# A minibinder at the sheet edge of a bacterial phosphoesterase

The target is a bacterial phosphoesterase, possibly one domain of a larger protein. Its site for this binder lies along a β-strand near the C-terminus and takes in neighboring strands and loops.

Target sequence: MHKIKMKICIVSDSHDRAEPLAAAISAAKAQGAQAVIHCGDVIGAQTLRSSIKLGLPLHVVHGNNLGDPTAMQNLVMKSAGLLNYHGLEATINLAGRRVYAIHYPHLGRGMACTGEYDLVCCGHSHSAAITAQTNIKGGHTFLVNPGTVAGIEAPGVNAPCTWILGDLERMSFEIRTLEN

Starting 75-residue binder: SNDYRNRRLKDIKAKLERVRRGRKIFYRLQIDAVYITPKGLLNRRVKVEDYEKAKTEAEARRVLEERVEEFRREN

Predicted structure:
């Protein structure tokens, strides 16, 4: 059986900052990433344009800041199938891994507990973390939060610009920080 | 000046956890980065990998060392 290699870029909370978002995706692509999961709080749909041009499938859930839903749907229609807007939550099969994405960490923790997923991705807290959470089926689920790619801890308060490089073959996850 | 980009990597701490679930035993490879920041030291779990191929703790330890060197080269 052939191994299925797949790396992914996990980002969140880009808060209208198109440039850091595209920079993270470009860095992930250079490391072999083949898809992007955005765990919400894009806000302005137009800020995804430069990221879509990088040519990777982009899976987006919404957060607590929806922006303009009509603009988002228009962008989906123009994306030639690259932009996948999932709404509140996403269930995605990537390289044989069962991946769940949702903006809110407490919902992510709940879904990680079910044992239905190998990986649960969330955002909202702007705090990057990787947890191997025990589930009710006697195994574990990776629960990850890429933090904020925009570098915003709170209004007027900066945080590191972070994202996660995921290796779905190895089930290995690493927090990356943008240098600028 | 509160530039968080002035943090510097001070140290890397590697942890190996032996995980037993029923009859299955595997090793969890964990890398913590320690940064010097304007407000002091910051310790963060930056990489986690479940490694199921190792037959011994010694083999898992060697793999963890390889992952640490990989992290150093990329960060």
């Amino acid at each position: 059986m052939h191994k299925i290699k797949m790396k992914i870029c996990i980002v969140s909370d880009s808060h209208d900052r198109a440039e850091p978002l595209a920079a993270a995706i470009s860095a992930a692509k250079a490391q072999g990433a083949q898809a992007v999961i955005h765990c919400g709080d894009v806000i302005g749909a137009q800020t995804l344009r430069s990221s879509i041009k990088l040519g990777l499938p982009l899976h987006v859930v919404h957060g607590n800041n929806l922006g303009d839903p009509t603009a988002m749907q228009n962008l989906v229609m123009k994306s030639a199938g690259l932009l996948n807007y999932h709404g509140l939550e996403a269930t995605i099969n990537l390289a044989g891994r069962r991946v769940y994405a949702i903006h809110y960490p407490h919902l992510g923790r709940g879904m990680a507990c079910t044992g239905e997923y190998d990986l649960v991705c969330c955002g909202h807290s702007h705090s990057a973390a990787i947890t191997a959470q025990t589930n009710i089926k006697g195994g574990h689920t990776f629960l990850v939060n890429p933090g904020t790619v925009a570098g915003i801890e709170a209004p007027g308060v900066n945080a590191p610009c972070t994202w996660i490089l995921g290796d779905l073959e190895r089930m290995s996850f690493e927090i990356r920080t943008l240098e600028n | 000046s509160n530039d968080y980009r002035n943090r510097r990597l001070k140290d890397i701490k590697a942890k190996l956890e032996r995980v037993r679930r029923g009859r299955k035993i595997f090793y969890r490879l964990q890398i913590d980065a320690v940064y010097i920041t304007p407000k002091g030291l910051l310790n963060r779990r930056v990489k986690v990998e479940d490694y199921e191929k190792a037959k011994t703790e010694a083999e898992a330890r060697r793999v963890l060392e390889e992952r640490v060197e990989e992290f150093r080269r990329e960060n």

All structures and binding outcomes here were computed, not measured. Each trial was compared with the best design so far, called the reference. Edited residues always belong to the binder, and the partners they touch to the target.

## The binder's third strand

Trial 1 made R45K/E49A/E74R. Arg45 had grazed the target's Ile130 and Ile175, Glu49 had lain against Arg170 and hydrogen-bonded to Ser172, and Glu74 had sat near Glu174, its backbone bonded to Arg176. The variant was expected to be a much weaker binder. It could not be placed reliably on the target. Losing the Glu49 hydrogen bond may have contributed, but no edit was isolated.

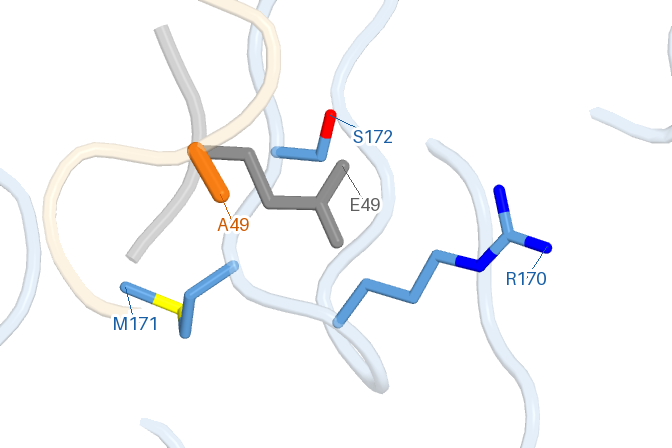
E49A laid onto the earlier pose, with the old side chain gray, the new one orange, and target Arg170, Met171 and Ser172 blue. Here and below, any dashes link polar atoms that lie close in one sampled model; the discussion ignores those that don't recur across predictions.

Trial 2, L42K, replaced a leucine with no lasting target contact. Predicted binding was essentially unchanged, and the reference stayed. Lysine found no partner either, which probably explains the indifference.

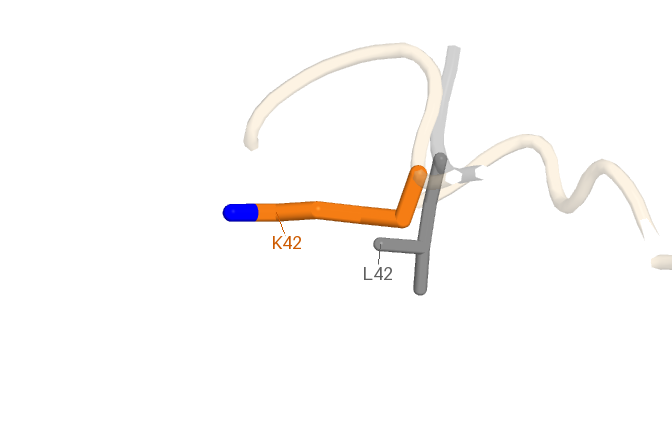
L42K, with no target residue near enough to draw.

## The first helix and second strand

Trial 3 combined Y4D/R7E/R44V. Tyr4 had rested on the target's Asn158, Ala159 and Pro160, hydrogen-bonding to the Ala159 backbone. Arg7 had also met Pro160, while Arg44 brushed Thr162 and Ile175. The set was predicted to weaken binding. Asp4 lost touch, and Glu7 and Val44 only skimmed the target, suggesting that the shorter side chains covered it less well.

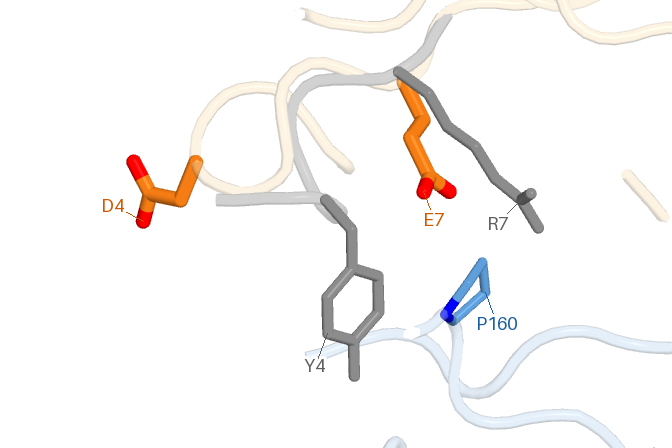
Y4D/R7E by target Pro160, with the old binder laid onto the new pose.

In trial 4, R5S/R28W/E49D altered Arg5, which touched the target's Asn180, Arg28, which touched Ala132, and Glu49, the partner of Arg170 and Ser172. The result was far inferior by the score. No dependable pose emerged to distinguish possible causes, such as tryptophan's bulk or aspartate's shorter reach.

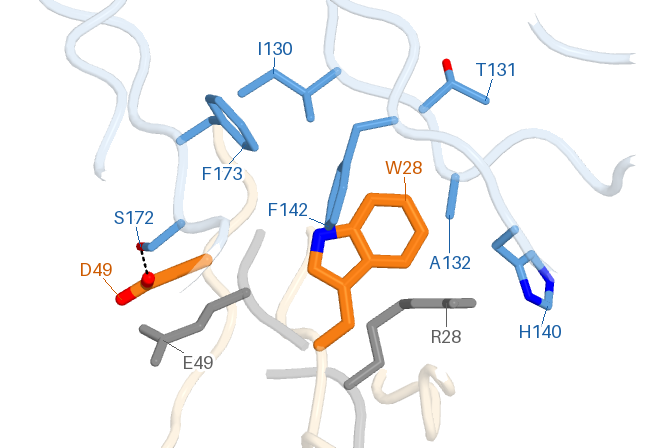
E49D and R28W with target residues including Ala132, His140, Phe142 and Ser172.

Trial 5 changed the arginine beside the target's Ala132 on its own, with R28M. This was predicted to boost binding and became the reference. Met28 settled against His140, and the binder's Glu52 gained a salt bridge to the target's Lys3. A flexible, uncharged side chain plausibly suited the largely nonpolar patch around Ala132, His140 and Phe142.

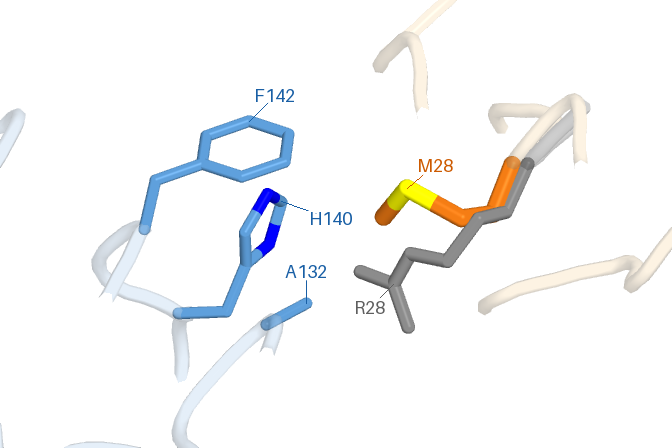
R28M with target Ala132, His140 and Phe142.

Trial 6 introduced Y4F/R5L/E70K. Tyr4 had covered the target's Ala159, Pro160 and Cys161, Arg5 had touched Asn180, and Glu70 had formed a salt bridge with Arg170. The combination was expected to hurt. Phe4 kept only Pro160, Leu5 still met Asn180, and Lys70 had no steady partner. The binder's Glu49 and Arg67 also lost their packing with Arg170, so the charge reversal beside that arginine was a plausible, though unproven, cause.

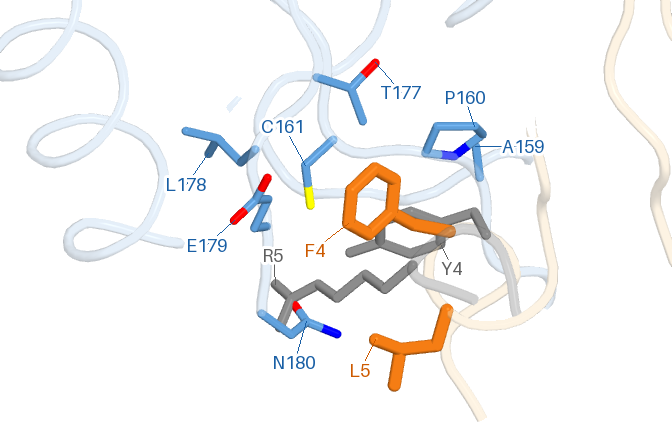
Y4F/R5L with target residues including Ala159, Pro160, Cys161 and Asn180.

## The third strand and its flanks

Trial 7 made N43D/K47L/F71K. Asn43 had no regular partner, whereas Lys47 formed a salt bridge with the target's Glu174 and Phe71 leaned on that same glutamate. The variant was expected to be a stronger binder, and all three edits were carried forward. Leu47 now lay against Glu174, Lys71 supplied the salt bridge, and Asp43 remained free. The binder's Arg7 and Arg21 gained bonds to Glu179 and Thr134, respectively, while Tyr4 left Ala159 and Pro160. Exchanging the nonpolar and charged roles around Glu174 may have improved the fit, but the credit belonged to the set.

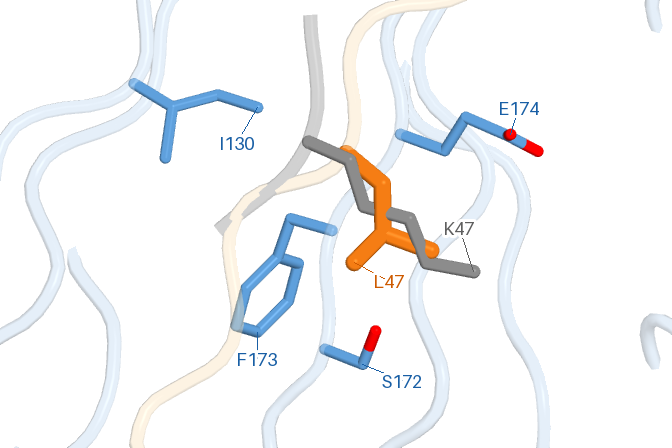
K47L with target Ile130, Ser172, Phe173 and Glu174.

Trial 8 applied E49Q/E52D/K71E. Glu49 had engaged the target's Arg170 and Ser172, Glu52 had lightly touched Arg97 and Met171, and Lys71 had paired with Glu174. Binding was predicted to diminish sharply. The complex was too uncertain to read, though neutralizing an acid near Arg170 and placing another beside Glu174 could both have been costly.

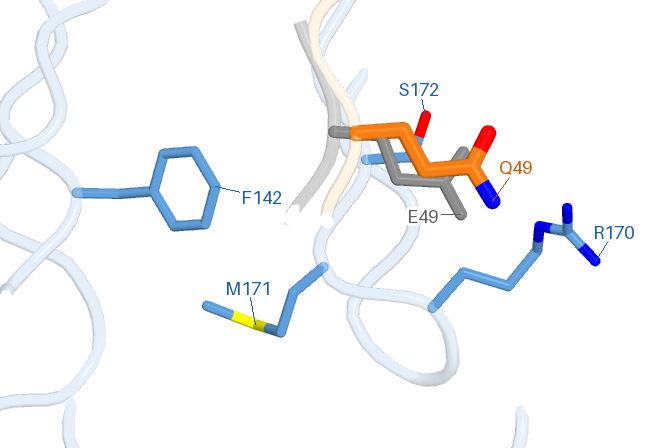
E49Q with target Phe142, Arg170, Met171 and Ser172.

Trial 9, Y51E, changed a loop tyrosine that made no persistent target contact. It was superior by the score and became the reference. Glu51 had no partner either, although the binder's Arg21 now nestled against the target's Thr134. The contacts did not clearly explain the gain.

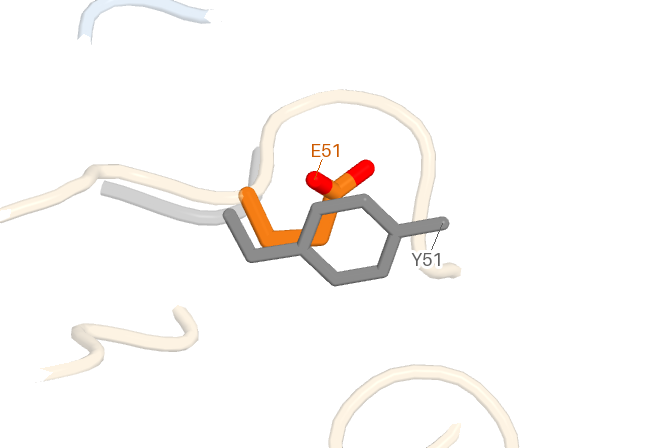
Y51E, with no target residue within drawing range.

In trial 10, L41I replaced a leucine that just reached the target's Asn180. The edit was predicted to weaken binding. Ile41 lost that touch, but so marginal a contact offered little explanation.

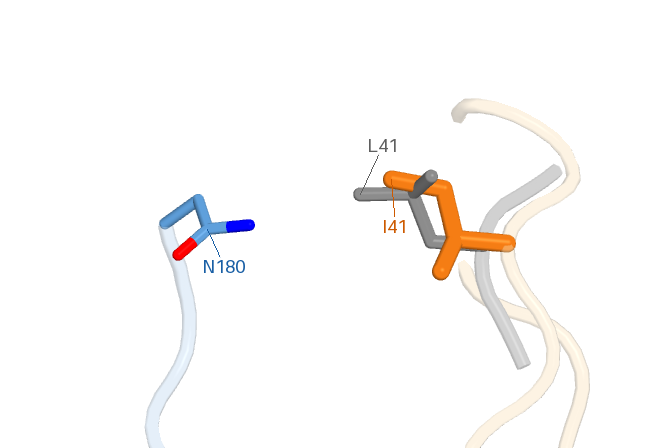
L41I with target Asn180.

Trial 11 tested D50Y. Asp50 had lain against the target's His140 and Phe142, hydrogen-bonded to His140, and paired backbones with Met171. This substitution was expected to hurt. Tyr50 still touched both rings but made neither hydrogen bond, and the binder's Glu49 and Glu52 lost their bonds to Ser172 and Arg97. The larger side chain probably disturbed the close fit at the strand's end.

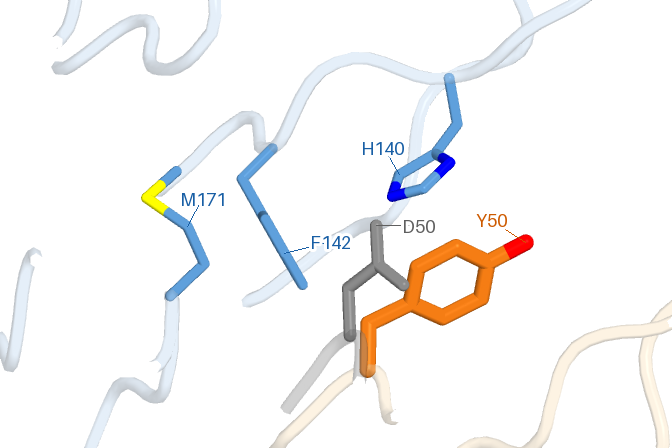
D50Y with target His140, Phe142 and Met171.

## Across the binder's sheet

Trial 12, M28R, restored the original arginine where methionine now rested on the target's Phe142. The reversal was predicted to diminish binding greatly. No trustworthy placement was found. Together with trial 5, this suggested that the patch accommodated a nonpolar side chain better than a positive charge.

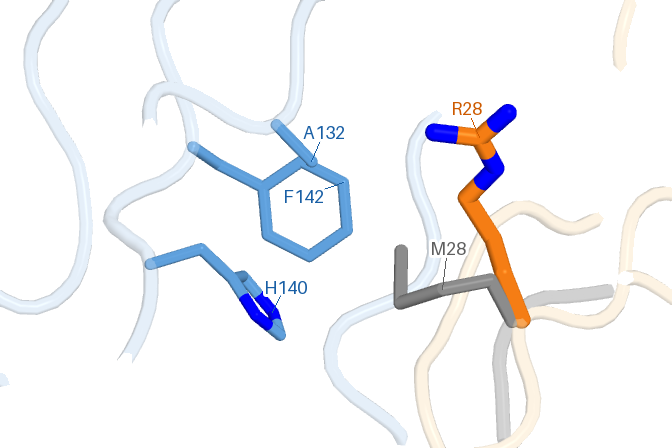
M28R laid onto the earlier pose, with target Ala132, His140 and Phe142.

Trial 13 enlarged the leucine lying against the target's Glu174, with L47F. The variant was expected to be a far weaker binder. Phe47 spread across Ser172 and Glu174, the binder's Glu49 lost its hydrogen bond to Ser172, and its Lys53 came close to the target's like-charged Lys3. The ring likely crowded the serine.

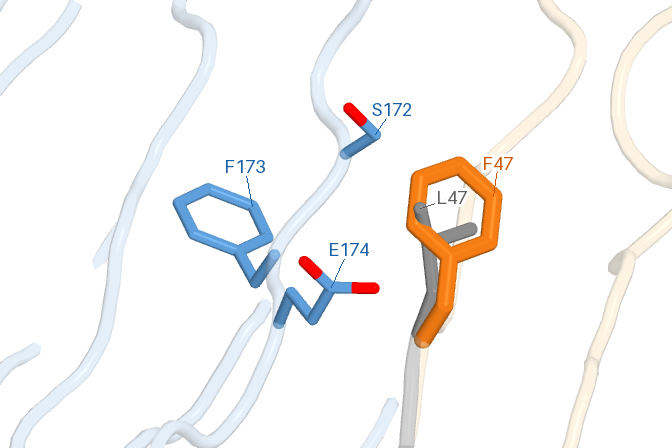
L47F with target Ser172, Phe173 and Glu174.

Trial 14 made E49D alone, shortening the glutamate that touched the target's Arg170 and hydrogen-bonded to Ser172. It was markedly inferior by the score. Asp49 still touched Ser172 but lost the hydrogen bond and the Arg170 contact. Elsewhere, a new backbone bond from binder Gly22 to target Gly138 came with losses at Thr134, Gly139 and Arg97. Charge alone apparently could not replace glutamate's reach.

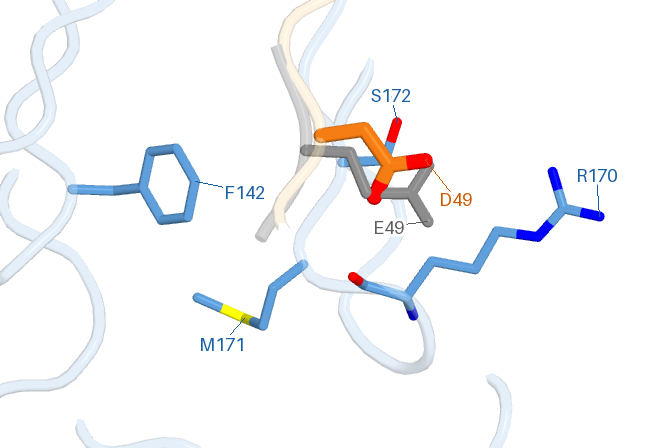
E49D with target Phe142, Arg170, Met171 and Ser172.

Trial 15, R21K, replaced the first-strand arginine resting on the target's Thr134 and Gly139. Weaker binding was predicted. Lys21 merely brushed Gly138, and the binder's Phe26 lost Gly139. Arginine's broad, flat guanidinium group probably covered this loop better than lysine's small tip.

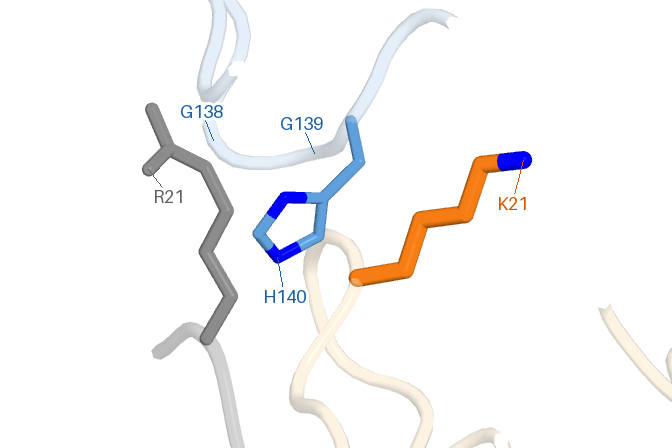
R21K by target Gly138, Gly139 and His140, with the old binder laid onto the new pose.

Trial 16 introduced R45F. Arg45 had stretched along the target's Glu174 and Arg176, despite sharing the latter's charge. The edit was expected to hurt badly. The binder shifted, with Phe45 against Ser172 and Glu174, while its Arg21 left Thr134 and its Phe26 left Gly139 and His140. A rigid ring seemingly suited this charged surface less well than a long polar chain.

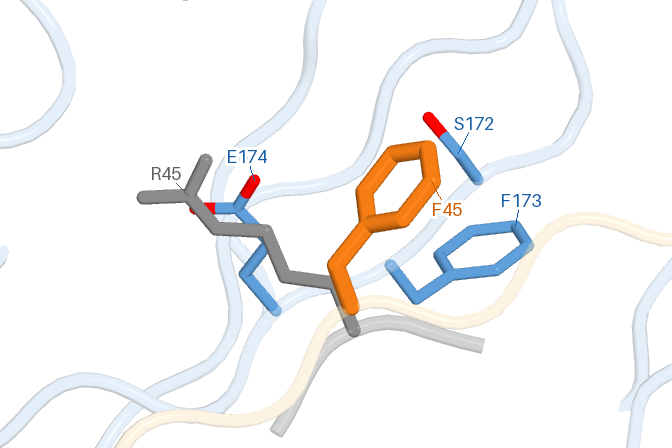
R45F by target Ser172, Phe173 and Glu174, with the old binder laid onto the new pose.

## The assembled interface

The best design was the reference from trial 9, carrying R28M/N43D/K47L/Y51E/F71K. It was predicted to bind far more strongly than the start, with a confidently modelled interface.

Final sequence: SNDYRNRRLKDIKAKLERVRRGRKIFYMLQIDAVYITPKGLLDRRVLVEDEEKAKTEAEARRVLEERVEEKRREN

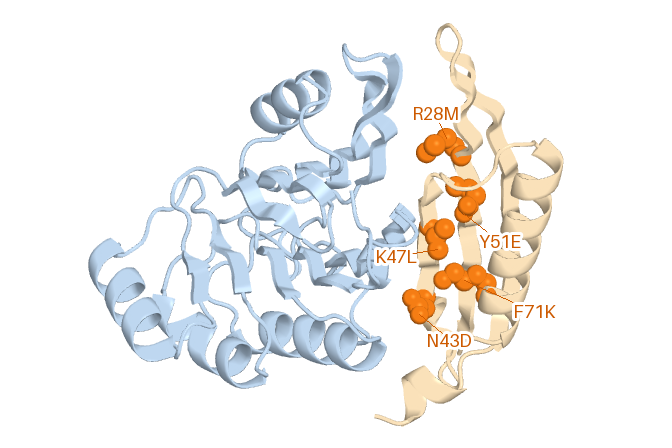
The final complex, with the target pale blue, the binder pale orange, and side chains differing from the start as orange spheres.

The predictions favored a binder that extended the target's sheet, with the backbones of its Val46, Val48 and Asp50 pairing with Ile175, Phe173 and Met171. Nonpolar binder side chains covered the adjacent patch: Val48 on Ile130 and Phe142, Met28 on Phe142, and Phe26 on Gly139 and His140.

Around that core, they favored a full-length glutamate at binder position 49 for Ser172 and Arg170, a compact aspartate at 50 for His140, and arginines at 21 and 45. Leu47 and Lys71 suited the target's Glu174, on evidence from combined edits. Binder Glu70, Glu52 and Arg7 added salt bridges to Arg170, Arg97 and Glu179. Glu51 and Leu41 were preferred for unclear reasons.

The predictions argued against aromatic rings at binder positions 45, 47 and 50, arginine at 28, and even the conservative swaps E49D and R21K. At this site, side-chain length and shape appeared to matter alongside charge.